The target is UPF0473 protein GXX53_01210 from a Tissierellia bacterium.

Target sequence: MRDKIVLLDEMGNEVEFEVVMKFGLDDSDYAVLLPVDDLENEMFLRFEIDENGKPILVPLDEYDKEYEVVKETYEEFKRERLQ

Starting minibinder sequence: RRIRRSNGPYDDPRIFAFLLVDALARLAPGRGELVARLRERVEAAEEGEYEEILRILIRSVAEAMEARRRARQ

Here is the predicted structure of the unmutated complex.
């Protein structure tokens, strides 16, 4: 969450992103990506194993049932770090 | 119900990078040139280069997720 990343857009401009964390919740594992210059646009993804046993990364969007639980978990983590 | 440490093969930065490339390919079919360049970087990367490559991939996936969300509207 405290790491920062410098990326380039299609025009070659530098854009910083903060890699937040990977965490587990119950039987699932998740990743949180947070752009440094857009703190309202955090991205949540779920780690899964496909039918062939290969790990994949599946994006969550706001209509996924677990989105709110994952976001709440992330927000709770943020509050504890500020203490 | 509580946060725990993640476990599994995706803790390896090389594996995580390939996961992001695969996700990007599915999310951004219109960005084939970018996907191909990033896949080549991951394939050719030395052990010390994965942190930089991950930064690039994370941004690309985030942009693709935003584009997907807008396309649904």
């Amino acid at each position: 969450m405290r790491d920062k990343i410098v990326l380039l857009d299609e025009m070659g401009n530098e854009v910083e992103f903060e890699v937040v964390m990977k965490f587990g919740l119950d039987d699932s594992d998740y990743a949180v990506l947070l752009p440094v210059d857009d703190l309202e646009n955090e991205m949540f993804l779920r780690f899964e194993i496909d039918e062939n046993g290969k790990p994949i990364l599946v994006p969550l969007d706001e209509y996924d049932k677990e989105y709110e639980v994952v976001k709440e978990t992330y927000e709770e983590f943020k509050r504890e770090r500020l203490q | 119900r509580r946060i725990r440490r993640s476990n599994g093969p995706y803790d390896d930065p090389r594996i995580f990078a390939f996961l992001l490339v695969d996700a990007l390919a599915r999310l951004a079919p219109g960005r084939g040139e970018l996907v191909a360049r990033l896949r080549e970087r991951v394939e050719a990367a030395e052990e010390g280069e994965y942190e930089e490559i991950l930064r690039i991939l994370i941004r690309s996936v985030a942009e693709a997720m935003e584009a997907r969300r807008r396309a649904r509207q």

All structures and binding effects described here came from computation, not experiment.

The first mutant examined was Y10F+L27F, and its predicted binding was diminished. In the binder's N-terminal loop, Tyr10 had hydrogen-bonded to target Asp29 and rested against target Phe47, while Leu27 in helix 1 had met target Pro59. Phenylalanine lacks the hydroxyl needed for that hydrogen bond, but the mutant could not be placed reliably on the target, and neither change could be blamed alone.

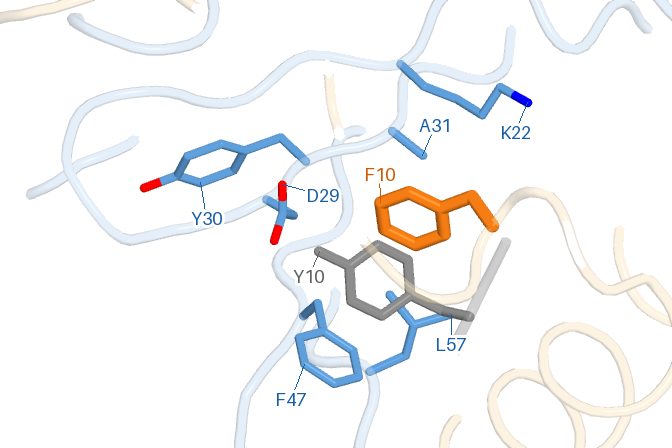
Y10F is shown near target Lys22, Asp29 and Phe47, with the old side chain gray, the new one orange and target residues blue. Throughout, dashed lines are the polar contacts of just the one model drawn; some don't hold up in repeat predictions, and the text doesn't count them.

The A23W mutant was predicted to bind more loosely than the starting design. Ala23, in binder helix 1, had only grazed target Leu57. With tryptophan there, the binding arrangement became uncertain, perhaps because the large, rigid indole ring did not fit.

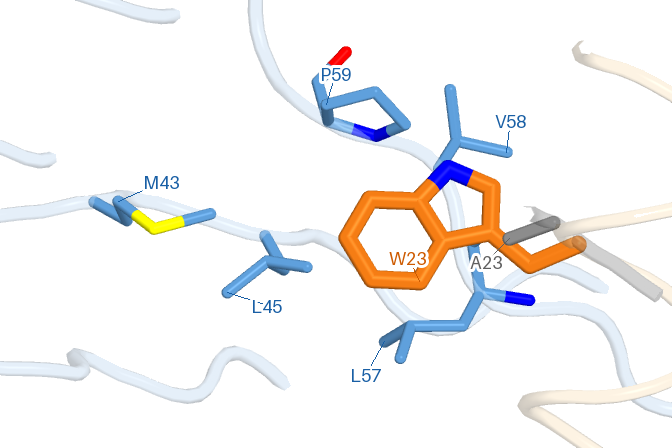
A23W is shown with target Met43, Leu45, Leu57 and Pro59.

After I3L+Y10R, modelled binding was reduced. Binder Ile3 had lain against target Thr73, and the ring of binder Tyr10 against target Phe47. Arginine might in principle pair with target Asp29, but it gives up that aromatic ring. No dependable complex emerged to separate the two effects, and the starting design remained the best so far.

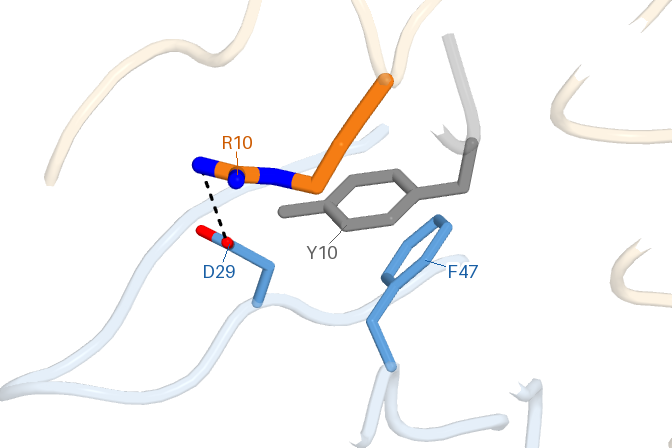
Y10R is shown with target Asp29 and Phe47.

Next came L27M+A62L, with which predicted binding improved. Binder Met27 kept the contact with target Pro59. In binder helix 3, Ala62 had reached only target Met43, whereas leucine also reached Leu33 and Pro35. Fuller coverage of this nonpolar patch plausibly helped, although the changes were not tested separately. Both were carried forward.

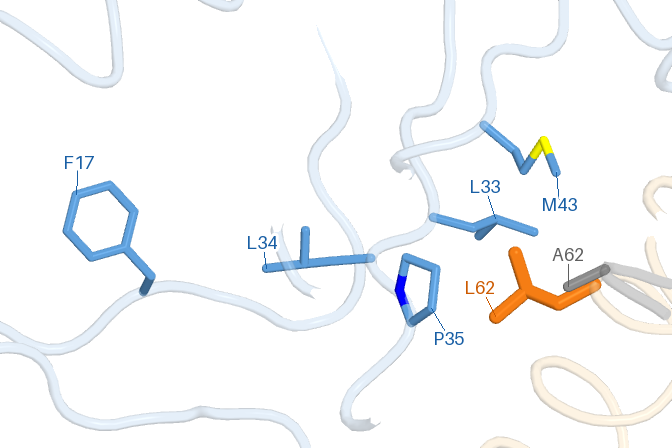
A62L is shown with target Leu33, Pro35 and Met43.

For R4Y, binding was expected to fall far below that of the best design so far. Binder Arg4, in the loop, had formed a salt bridge with target Asp29, a hydrogen bond to the backbone of target Asp26, and a backbone pairing with target Gly24. Tyrosine offers neither arginine's charge nor its several hydrogen-bond donors, which probably explains why no convincing complex was found.

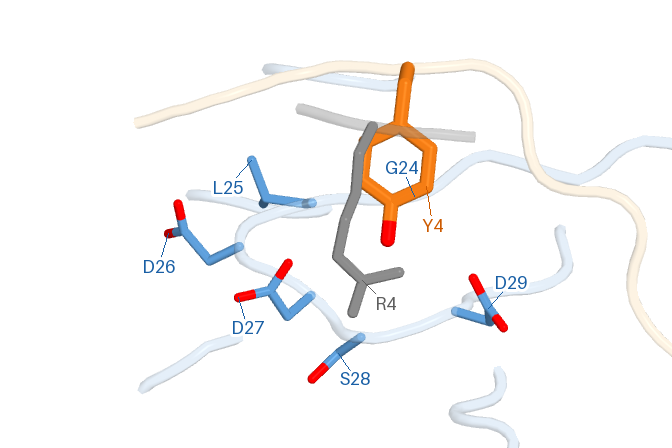
R4Y is shown with target Gly24, Asp26 and Asp29.

When L62R was examined, computed binding was diminished. Binder Leu62 had nestled among target Leu33, Pro35 and Met43, but arginine only brushed target Pro35, Asn41 and Met43. A charged group seemed ill suited to this largely hydrophobic patch, and new salt bridges elsewhere did not make up the loss.

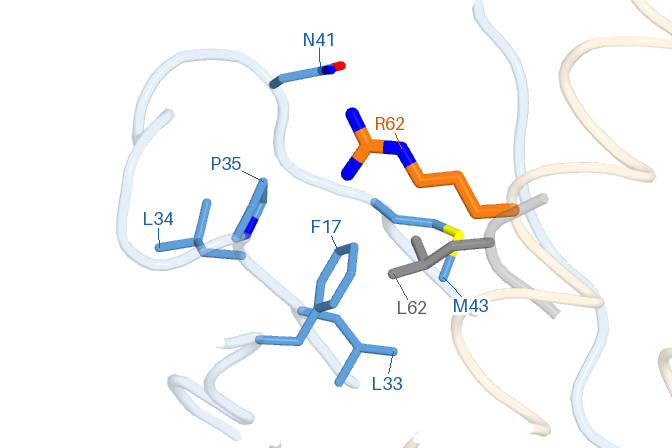
L62R is shown with target Leu33, Pro35, Asn41 and Met43.

The L19Q+L62F mutant was predicted to be a far looser binder than the best design so far. Leu19, in binder helix 1, had contacted target Phe47, Pro55, Ile56 and Leu57, a nonpolar setting where glutamine's amide would be costly to bury. Phenylalanine at binder position 62 may also have crowded target Leu33, Pro35 and Met43. Without a trustworthy structure, both explanations remained conjecture.

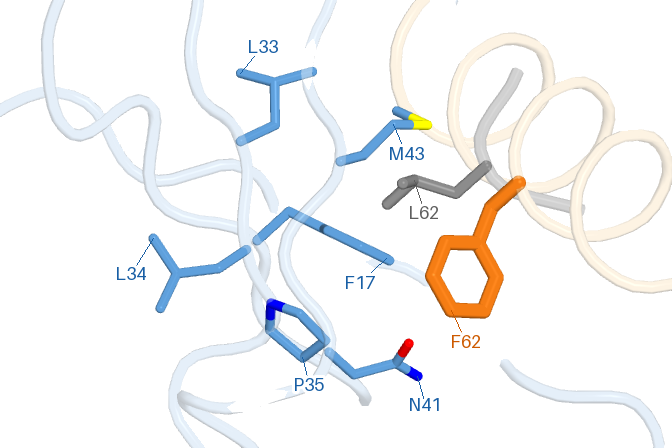
L62F is shown with target Leu33, Pro35 and Met43.

Binding after E51M was reduced, according to the prediction. Glu51, in binder helix 3, had sat near the like-charged target Asp3, and methionine removed that charge while gaining contact with target Ile5. These apparently favorable effects did not explain the result. Losses elsewhere, including binder Leu19 with target Ile56 and binder Met65 with target Leu45, may have outweighed them.

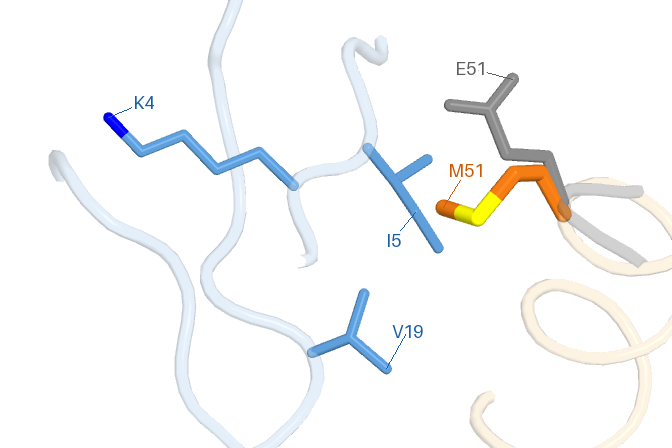
E51M is shown with target Lys4, Ile5 and Val19, with the old binder laid onto the new pose.

With R2N+I58V, modelled binding improved. Binder position 2 hydrogen-bonded to target Asp26 through its backbone, and asparagine preserved this. In helix 3, the smaller Val58 stayed against target Leu33 and met target Val19 instead of Val20. Meanwhile, binder Arg5 gained contact with target Phe77 and a salt bridge to target Glu80. A better-seated loop may have contributed, but neither change could take sole credit. Both joined the best design so far.

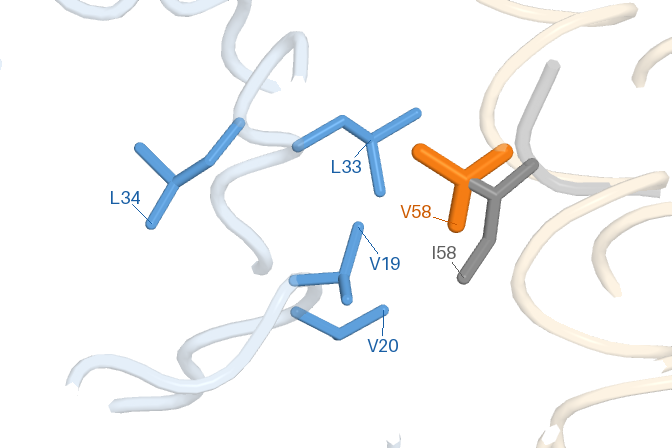
I58V is shown with target Val19, Val20 and Leu33.

For A23L, binding was expected to rise. Where binder Ala23 had scarcely reached target Leu57, leucine settled against target Leu45 and Pro59, and binder Met27 shifted from target Pro59 to Met43. Together with the tryptophan result, this suggested room for a medium-sized aliphatic side chain but not a bulky double ring. The change was kept.

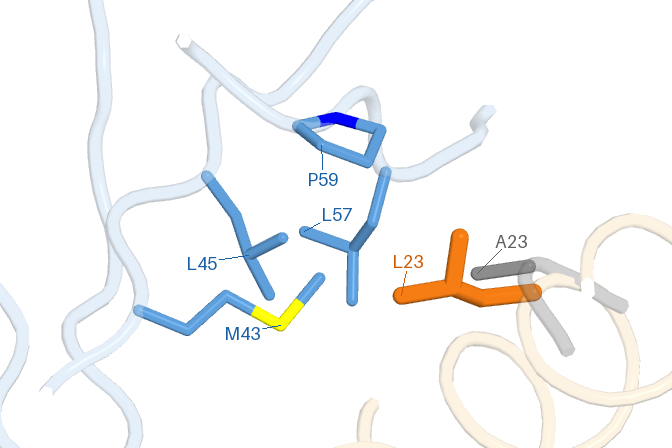
A23L is shown with target Met43, Leu45, Leu57 and Pro59.

When E52R+R68V was examined, predicted binding was essentially unaffected. Neither position in binder helix 3 had made a lasting target contact. Afterward Arg52 only skimmed target Asp3, apparently too little for the charge reversal to matter, and Val68 remained unengaged. The pair was not kept.

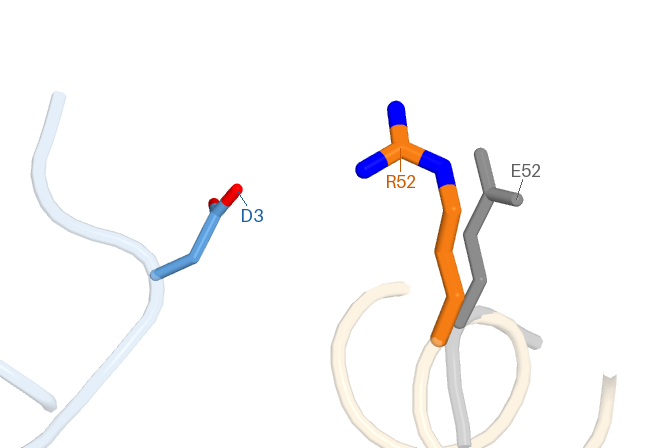
E52R is shown with target Asp3.

The R55I mutant was computed to be on par with the best design so far, and was set aside. Arg55, in binder helix 3, had leaned on target Asp3 and Val19. Isoleucine retained both and added target Arg2, suggesting that surface contact mattered more here than positive charge.

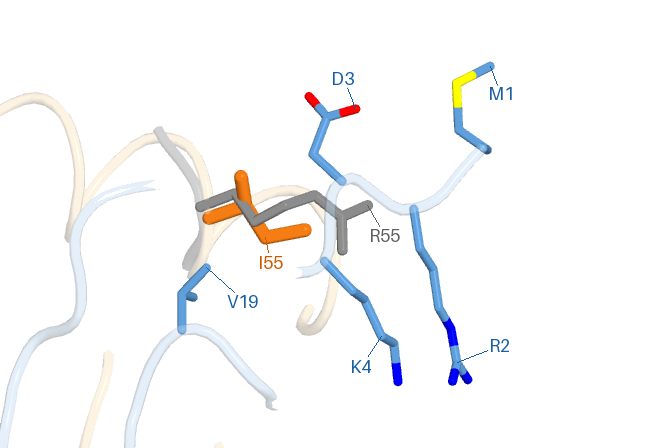
R55I is shown with target Arg2, Asp3 and Val19.

After M27Y, modelled binding was about unchanged. Binder Met27 had touched target Met43, whereas tyrosine lay against target Pro59, and binder Leu62 lost its contact with target Leu33. This looked like an exchange of nonpolar contacts without net benefit, and methionine stayed.

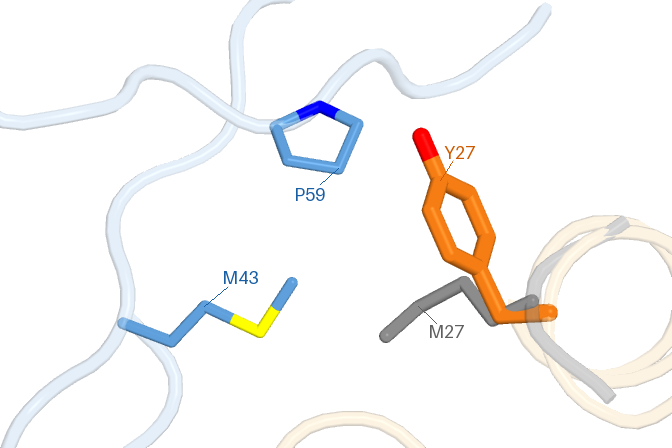
M27Y is shown with target Met43 and Pro59.

With R69L, predicted binding held steady. Arg69, in binder helix 3, had made only glancing contact with target Asn41, and leucine found no regular partner. There was probably little to lose at this edge of the interface. The change was not adopted.

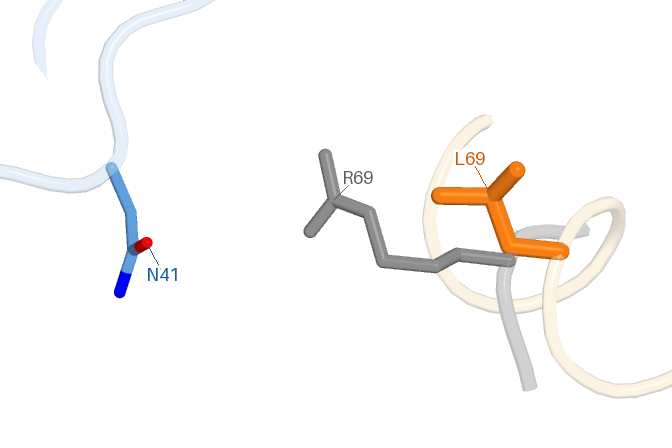
R69L is shown with target Asn41.

For N2K+I3L, binding was expected to fall. Binder Lys2 preserved the backbone hydrogen bonds to target Asp26. Binder Ile3 had contacted target Thr73 and Phe77, whereas leucine kept Phe77 but exchanged Thr73 for target Phe23 and Leu25. Binder Arg55 also lost target Val19. The contacts gave no clear cause. Isoleucine's shape may suit the target helix better, but I3L was never tested alone.

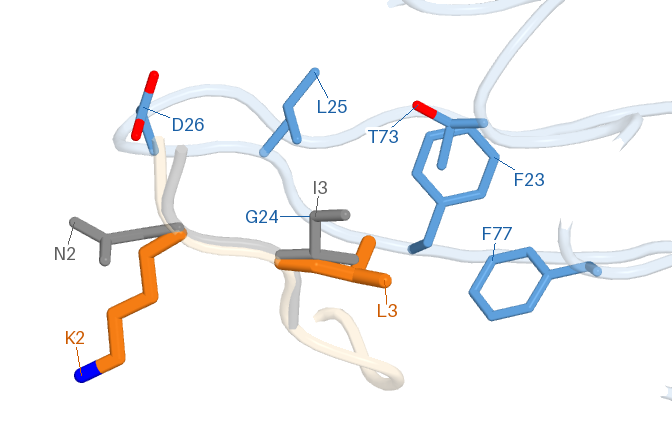
N2K+I3L is shown with target Phe23, Leu25, Asp26, Thr73 and Phe77.

When E47P+E63A was examined, computed binding was largely unaffected. Neither position in binder helix 3 engaged the target consistently, before or after, which probably accounts for the tolerance. Neither change was retained.

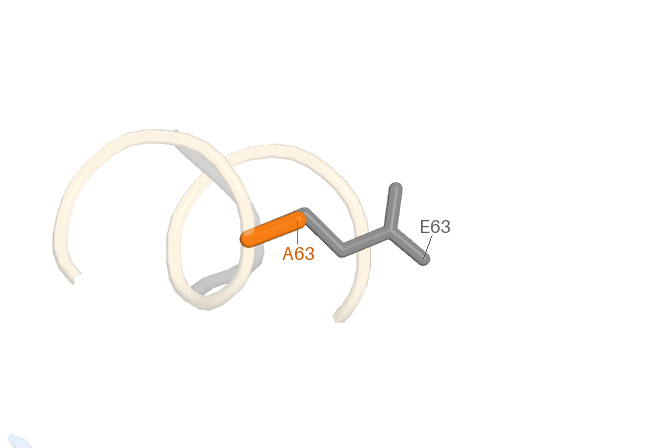
E63A is shown, with no target residue close enough to be drawn.

The L19A+L62R mutant was predicted to bind far more loosely than the best design so far. Shortening binder Leu19 to alanine gave up target Phe47 and Pro55, leaving it against Ile56 and Leu57. Binder Arg62 kept target Pro35 but lost Leu33 and Met43. L62R alone had done less harm in an earlier design, so weakening both hydrophobic patches probably compounded the loss.

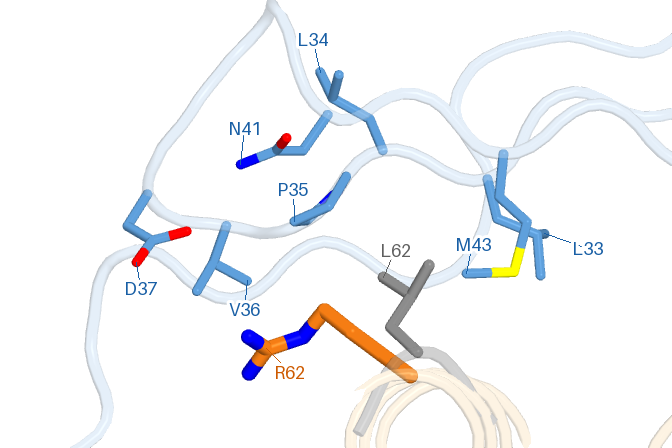
L62R is shown with target Leu33, Pro35, Asp37 and Met43.

The best design overall carried R2N+A23L+L27M+I58V+A62L. Its interface was modelled with confidence, and it was predicted to bind far better than the starting design.

Final sequence: RNIRRSNGPYDDPRIFAFLLVDLLARMAPGRGELVARLRERVEAAEEGEYEEILRILVRSVLEAMEARRRARQ

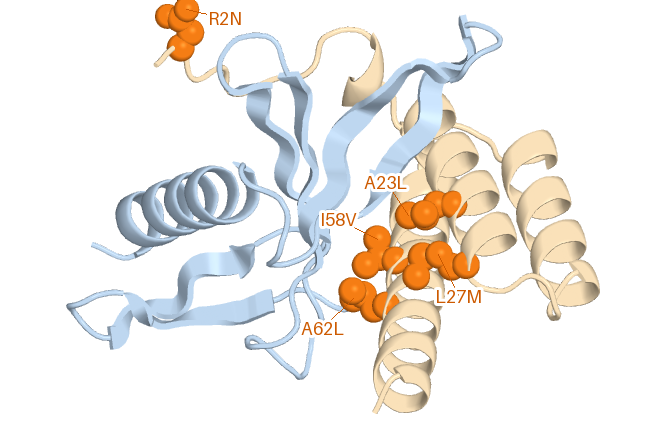
The whole final complex is shown with the target pale blue, the binder pale orange and the side chains that differ from the start as orange spheres.

The predictions favored a binder that covered this target's nonpolar strands with medium-sized aliphatic side chains. In binder helix 1, these were Leu19 against target Phe47, Pro55 and Leu57, and Leu23 against target Leu45 and Pro59, alongside the binder's unvaried aromatic Phe16. In helix 3, they were Val58 against target Val19 and Leu33, and Leu62 against target Leu33, Pro35 and Met43. In the binder's loop, the predictions favored Arg4 for pairing with target Asp29 and the nearby backbone, and, less certainly, Ile3 and Tyr10.

They argued against tyrosine at binder position 4, tryptophan at 23, methionine at 51, arginine at 62 and, on the evidence of paired changes, a small or polar residue at 19. The changes tried at binder positions 47, 52, 55, 63, 68 and 69, like tyrosine in place of Met27, made little predicted difference.